The binder covered a patch of a bacterial DUF6924 domain-containing protein where a helical stretch, bearing a tryptophan, a leucine and several asparagines, met the surrounding loops. Those loops brought aromatic rings to the surface, and acidic side chains were scattered among them.

Target sequence: MLRTDFTDDAAWTSLCAAIQSPQTEDDFVAYVECVSDPEFSGVIPDQLVALNSGHTFIFVVDSMAVSDPDHPVLVVDLYHNPGRTFRVVPSEMWGVENNLSLANMDFDDFANNTDARGVFRGFPA

Starting minibinder, 69 residues: MKLKDVTLEQLDKMSNEELKKLTEESFEEMTLEEFKKIMKELKKESKGPPSKKMEILAGMGVRYFRERR

Modelled complex:
């Protein structure tokens, strides 16, 4: 999980702690490393695609993820459709991380199941 | 019943407690690659978006196989 907004250290620290904590009654968690390097300040998805890091996707904490009350974390495809994005609420990030990392599901399984604002809030029951 | 034999219909009818018991018994005897194959077969049965039960099953497998070495 890559930090690109450096205007609020407390918000970043709280969000990182929340996301690395169990999110469900079943204690599922997103297995992410929190990366806070000022060299990535203001980096956009196209620049991440150009880095060719070898990652298949990346979580980005940008200005909207910090400032919006729902803290919608940006998810960037680096594999099937490089530069495609959707957002995910922290409480559902475990499912996105777990399933994309295992390749159980495709990026589009989440990106096509977002609300009108492009925010993934879970699959229907 | 073993996880490898479960259908999507059976999975969706299970309680979370039943699923937890099934996975605890099944994961001991399978590899990560076998688990991935099972998840892909269940996804093929799905005719719409992935179900919440499939997402939960993936979380249980990820927790088990990432925490076990």
């Amino acid at each position: 999980m890559l930090r690109t907004d450096f205007t609020d250290d407390a918000a970043w620290t709280s969000l990182c702690a929340a996301i690395q904590s169990p999110q469900t009654e079943d204690d599922f968690v997103a297995y992410v490393e929190c990366v806070s390097d000022p060299e990535f300040s203001g980096v956009i998805p196209d620049q991440l695609v150009a880095l060719n890091s070898g990652h298949t996707f990346i979580f980005v904490v940008d200005s909207m993820a910090v400032s919006d009350p729902d803290h919608p974390v940006l998810v960037v495809d680096l594999y099937h459709n490089p530069g495609r994005t959707f957002r995910v609420v922290p409480s559902e990030m475990w499912g996105v991380e777990n399933n994309l990392s295992l390749a159980n599901m495709d990026f589009d399984d989440f990106a096509n199941n977002t609300d009108a604002r492009g925010v993934f809030r879970g699959f229907p029951a | 019943m073993k996880l490898k034999d479960v259908t999507l219909e059976q999975l969706d009818k299970m309680s979370n407690e039943e699923l937890k018991k099934l996975t605890e018994e099944s994961f001991e005897e399978m590899t990560l690659e076998e688990f991935k194959k099972i998840m892909k077969e269940l996804k093929k049965e799905s005719k719409g978006p992935p179900s919440k039960k499939m997402e939960i099953l993936a979380g249980m497998g990820v927790r088990y196989f990432r925490e076990r070495r």

The binder met this surface with its third helix, its fourth helix and the loop between them. All structures and outcomes here came from computation, with nothing measured in an experiment. Each variant was built on the best design so far, the parent sequence, and compared with it. Substitutions always refer to the binder.

E55N, in the fourth helix, was predicted to strengthen binding. The glutamate had rested against target W94, G95 and F123, with its negative charge close to that of target E92. Asparagine stayed against both rings and formed a hydrogen bond with target N99. Trading a likely repulsion for a neutral polar contact apparently outweighed the loss of a salt bridge between binder K52 and target E92. E55N was carried forward.

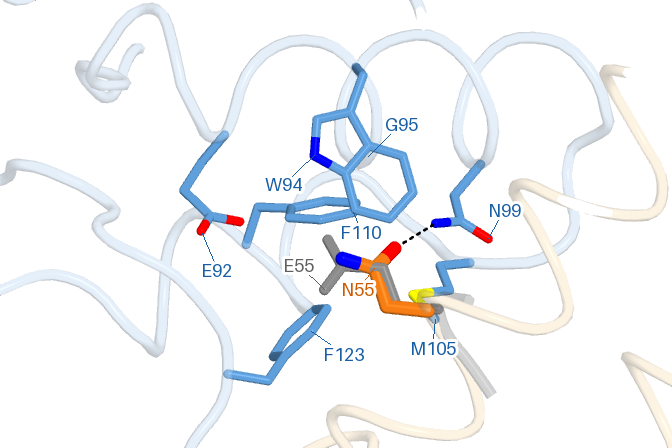
E55N beside target E92, W94, N99 and F123, with the old side chain in gray, the new one in orange and target residues in blue. These views use one predicted model apiece and draw its polar contacts as dashes; only those that persist from model to model count as bonds in the text.

R63Q, farther along that helix, left the modelled interaction about the same. Like arginine, glutamine lay against target F28 and hydrogen-bonded to the backbone of target D26, suggesting that these contacts did not require a positive charge. The parent sequence kept R63.

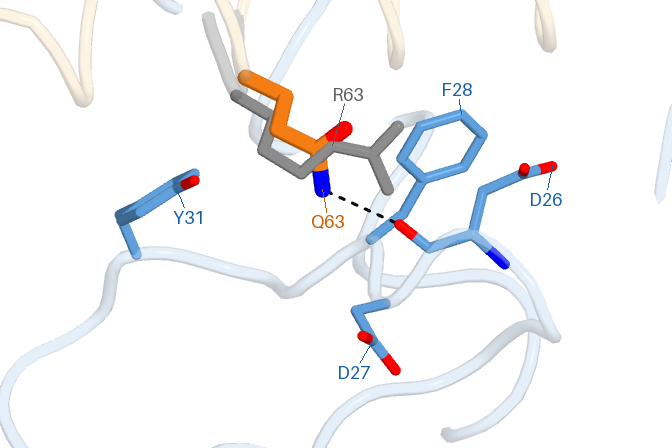
R63Q with target D26, D27, F28 and Y31.

K36L+V62L outperformed the parent sequence in silico. In the third helix, K36 had only grazed target L102 and N104, whereas leucine settled against N104. In the fourth, L62 kept valine's contacts with target N98 and L102, gave up Y31 and reached N99 and N104. Binder K52 also gained a backbone hydrogen bond to target P124, while binder P50 lost contact with target D109 and binder E67 lost its hydrogen bond to target Y31. The leucines plausibly fitted the surface around target N104 more snugly, and both were kept.

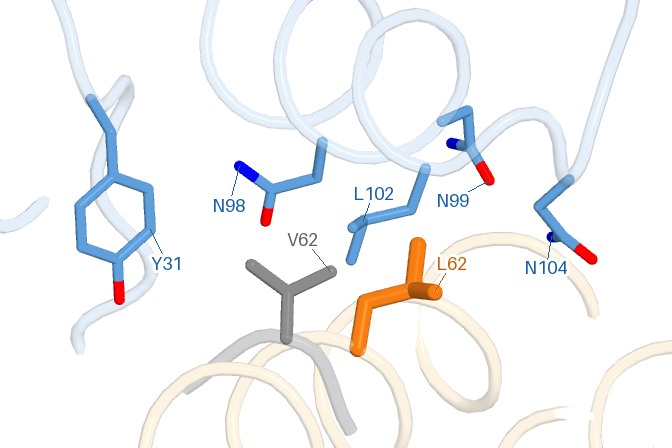
V62L among target Y31, N98, N99, L102 and N104.

With P49Y+R63Q, the modelled interaction got stronger. In the binder's loop, P49 had touched target N113 and P124, but tyrosine found no lasting partner. This time Q63 left the backbone of target D26, lay against F28, Y31 and N98, and hydrogen-bonded to N98 and the backbone of V29. Binder R66 gained a hydrogen bond to target N98 and contact with L102, and binder P50 returned to target D109. Since R63Q alone had been neutral in an earlier background, the benefit could not be assigned to either substitution. The pair entered the parent sequence.

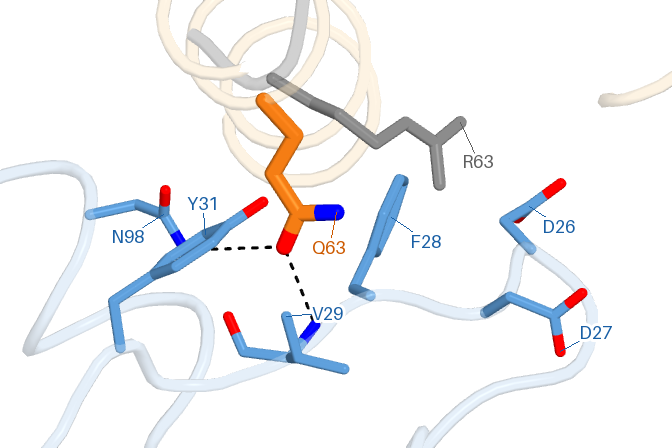
R63Q with target D26, F28, V29, Y31 and N98.

P50A+M54I was predicted to destabilize the complex severely. The binder could no longer be placed reliably, so there were no new contacts to read. P50 had sat against target M105, D109 and F123, while M54, in the fourth helix, had no consistent partner. Alanine may have covered too little surface or loosened the loop, or the branched isoleucine may have disturbed the helix. Neither was kept.

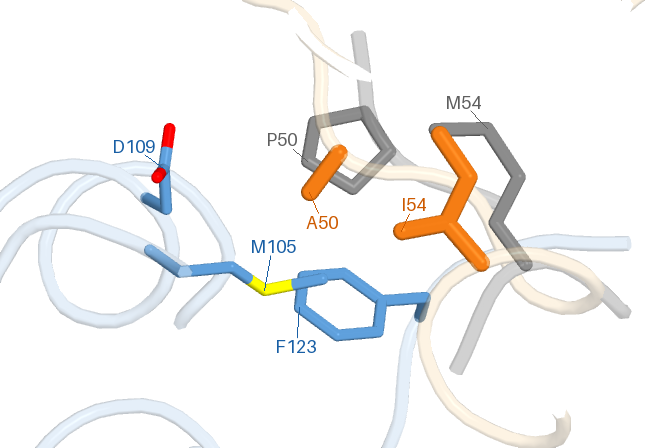
P50A+M54I with target M105, D109 and F123.

L62Y+R66V underperformed by a wide margin in silico and was dropped. Tyrosine reached target Y31 but lost leucine's contacts with N99 and N104. R66 had made a salt bridge with target E97, hydrogen-bonded to N98 and lain along Y31 and L102, whereas the short valine merely brushed L102. The hydrogen bonds from binder K52 and Q63 to the target backbone also disappeared. A few gains, including a salt bridge from binder K43 to target D106, evidently did not compensate.

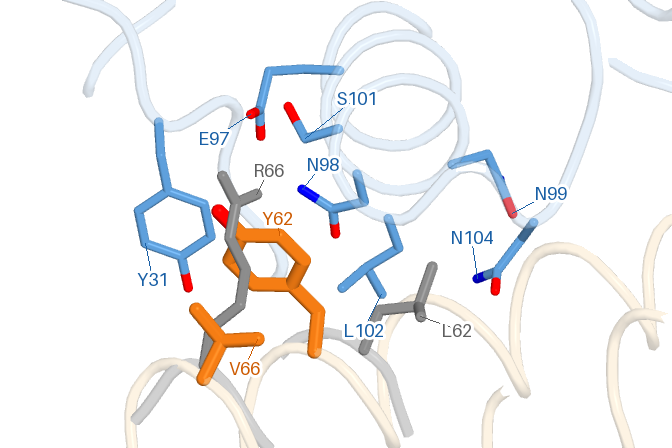
L62Y+R66V with target Y31, E97, N98, N99, L102 and N104.

Q63G+E67Y made the modelled interaction much weaker, leaving no trustworthy arrangement of the complex. Glycine removed the side chain that had engaged target F28, V29, Y31 and N98, and it also tends to loosen helices. Tyrosine replaced a glutamate near the end of the fourth helix that had hydrogen-bonded to target Y31. Either could have contributed, and the parent sequence stood.

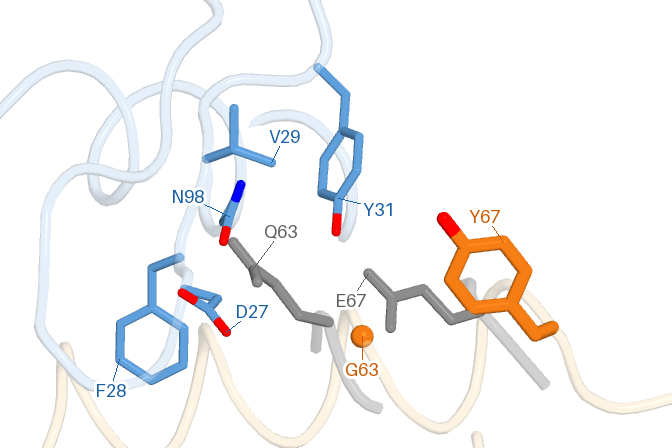
Q63G+E67Y near target F28, V29, Y31 and N98.

M39H+N55F was predicted to weaken binding greatly. In the third helix, histidine exchanged methionine's packing against target N104 for a hydrogen bond. Phenylalanine spread across target W94, G95, F110, F120 and F123 but could not make asparagine's hydrogen bond to N99. Elsewhere, some packing was gained, while binder P50 lost target D109 and binder Q63 lost its hydrogen bond to target N98. The ring may have been too bulky, or the histidine a poor fit. Despite touching more of the aromatic patch, the variant was discarded.

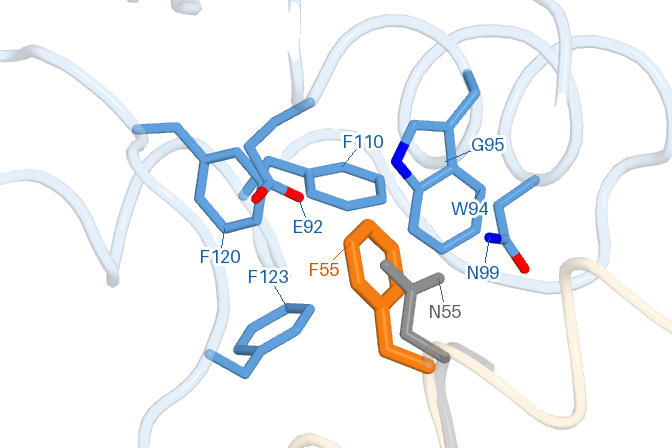
N55F among target W94, G95, N99, F110, F120 and F123.

P50Y was predicted to stabilize the complex. Tyrosine preserved the loop's contacts with target M105, D109 and F123 and added a hydrogen bond to the backbone of target N104. A broad ring with a polar tip probably suited a site where nonpolar side chains lay beside available backbone. Although binder Q63 lost its hydrogen bond to target N98, this variant became the parent sequence.

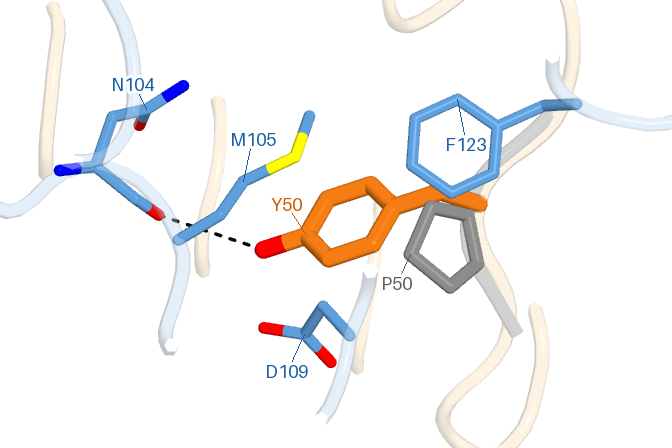
P50Y with target N104, M105, D109 and F123.

Y50L+S51H heavily underperformed the parent sequence in silico, and its position on the target was uncertain. Leucine lacked both the ring and the hydroxyl of Y50, while histidine added bulk where S51 had only skimmed target F123 and P124. Lost contacts and crowding in the loop were both possible causes. Neither substitution was retained.

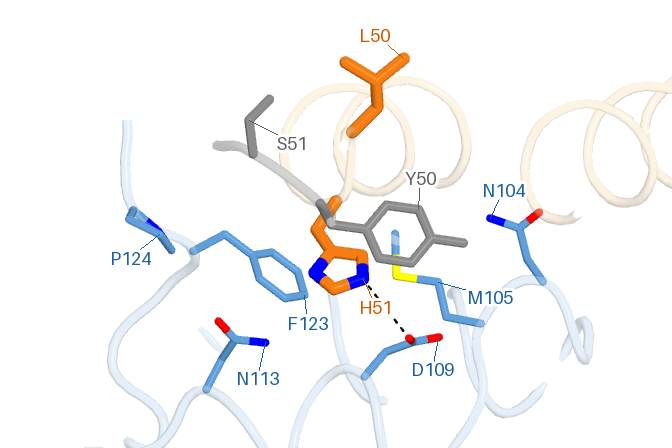
Y50L+S51H with target N104, M105, D109, F123 and P124.

L62V, a return to the starting residue, made the modelled interaction far weaker. Valine still touched target N98 and L102 but fell short of N99 and N104. Binder Q63 lost its hydrogen bond to target V29, and binder R66 lost its hold on target N98 and L102. Leucine's extra reach thus seemed to support its neighbors' contacts as well as its own, and L62 stayed.

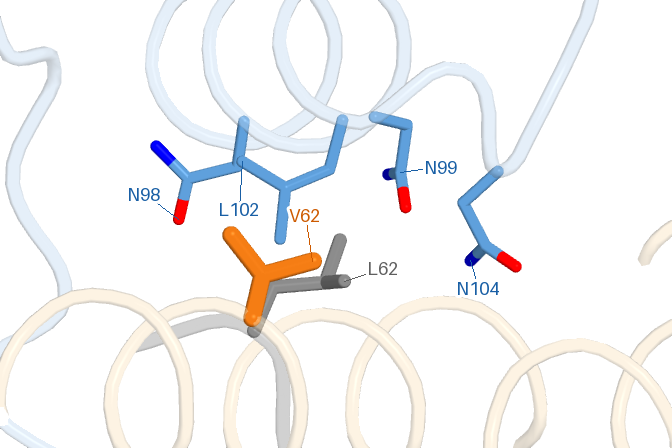
L62V beside target N98, N99, L102 and N104.

L36S was predicted to weaken binding, though less drastically. Leucine had leaned on target N104, which the small, polar serine scarcely reached. This suggested that L36 made a packing contribution of its own, and it was kept.

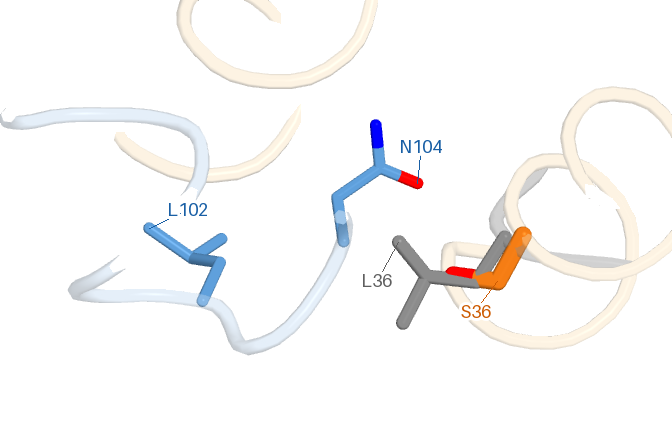
L36S with target L102 and N104.

Y50P+Q63R, which restored two starting residues, underperformed in silico. Proline kept the loop's packing but lost the hydrogen bond to target N104. Arginine went back to the backbone of target D26, keeping F28 but leaving V29, Y31 and N98, and binder R66 and E67 lost hydrogen bonds too. The result agreed with the earlier benefit of P50Y alone, so the role of Q63R remained open. The parent sequence was unchanged.

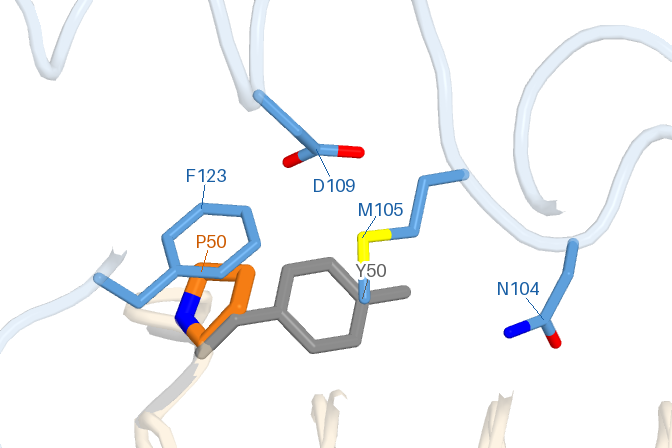
Y50P beside target N104, M105, D109 and F123.

L62R was predicted to destabilize the complex sharply, and no dependable binding geometry emerged. Leucine had nestled among target N98, N99, L102 and N104, all uncharged, where a long, charged side chain was probably hard to accommodate. It was not adopted.

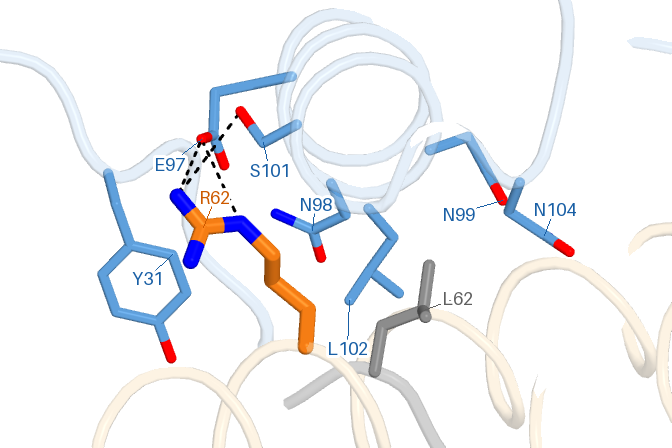
L62R with target E97, N98, N99, L102 and N104.

E67I performed about as well as the parent sequence in silico. Glutamate's hydrogen bond to target Y31 gave way to a glancing contact, implying that this bond near the binder's end mattered little. E67 remained.

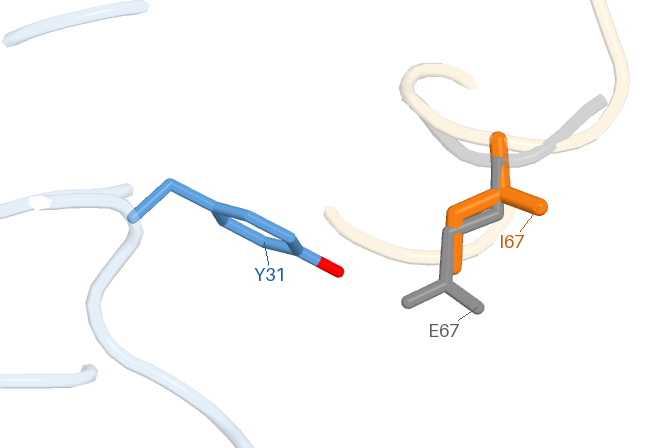
E67I next to target Y31.

E67K left predicted binding essentially unchanged. Lysine also gave up the hydrogen bond and only brushed target Y31. Even a reversed charge was tolerated here, but it offered no advantage and was not kept.

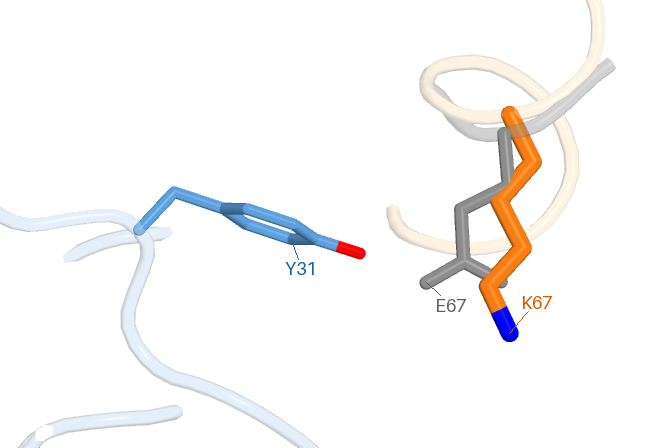
E67K next to target Y31.

With K52L, early in the fourth helix, the modelled interaction got much weaker. Leucine kept the backbone hydrogen bond to target P124 and added contact with A125, while binder I56 lost contact with target F28. The helix may have shifted, but these contacts did not readily explain so large a drop. K52 was retained.

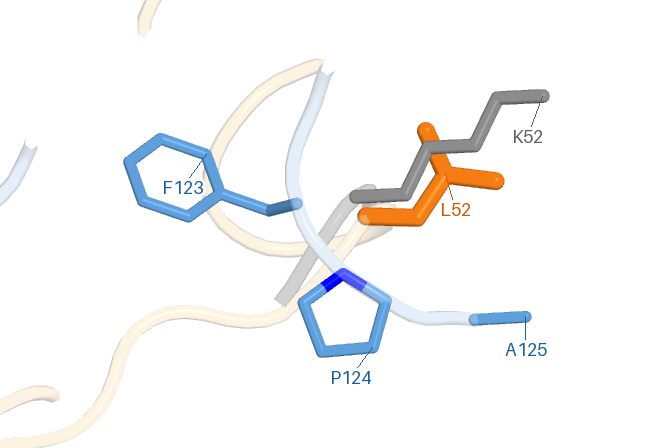
K52L with target F123, P124 and A125.

The best design overall carried K36L+P49Y+P50Y+E55N+V62L+R63Q. It far outperformed the starting design in silico, with a confidently predicted interface.

Final sequence: MKLKDVTLEQLDKMSNEELKKLTEESFEEMTLEEFLKIMKELKKESKGYYSKKMNILAGMGLQYFRERR

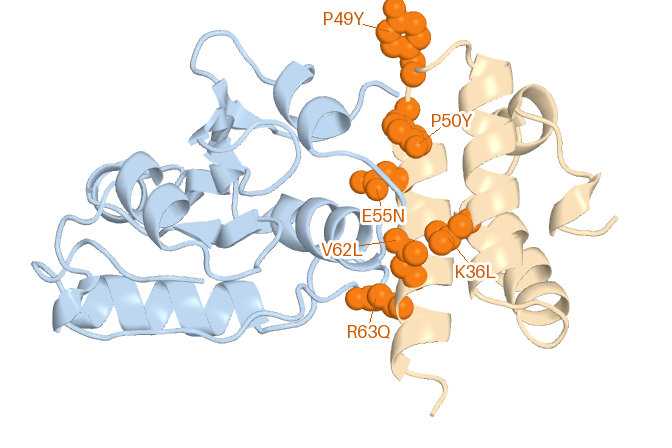
The whole final complex, with the target in pale blue, the binder in pale orange and the side chains that differ from the start as orange spheres.

Against this target, the predictions favored well-fitted nonpolar side chains interspersed with hydrogen-bonding ones. The clearest preferences on the binder were leucine at 62 among target N98, N99, L102 and N104, leucine at 36 against target N104, tyrosine at 50 reaching that residue's backbone, and a small neutral amide at 55 paired with target N99. Lysine was strongly preferred to leucine at 52. Glutamine at 63, by target F28 and Y31, and arginine at 66, opposite target E97, were well connected, although their support came only from combined substitutions. Position 67 accepted acidic, basic and nonpolar residues alike.

The predictions disfavored an acid at binder position 55 near target E92, valine or arginine at 62, and serine at 36. With less certainty, because other substitutions accompanied them, they also argued against aromatic rings at 55 or 62, alanine or leucine at 50, and cutting back the polar side chains at 63 and 66.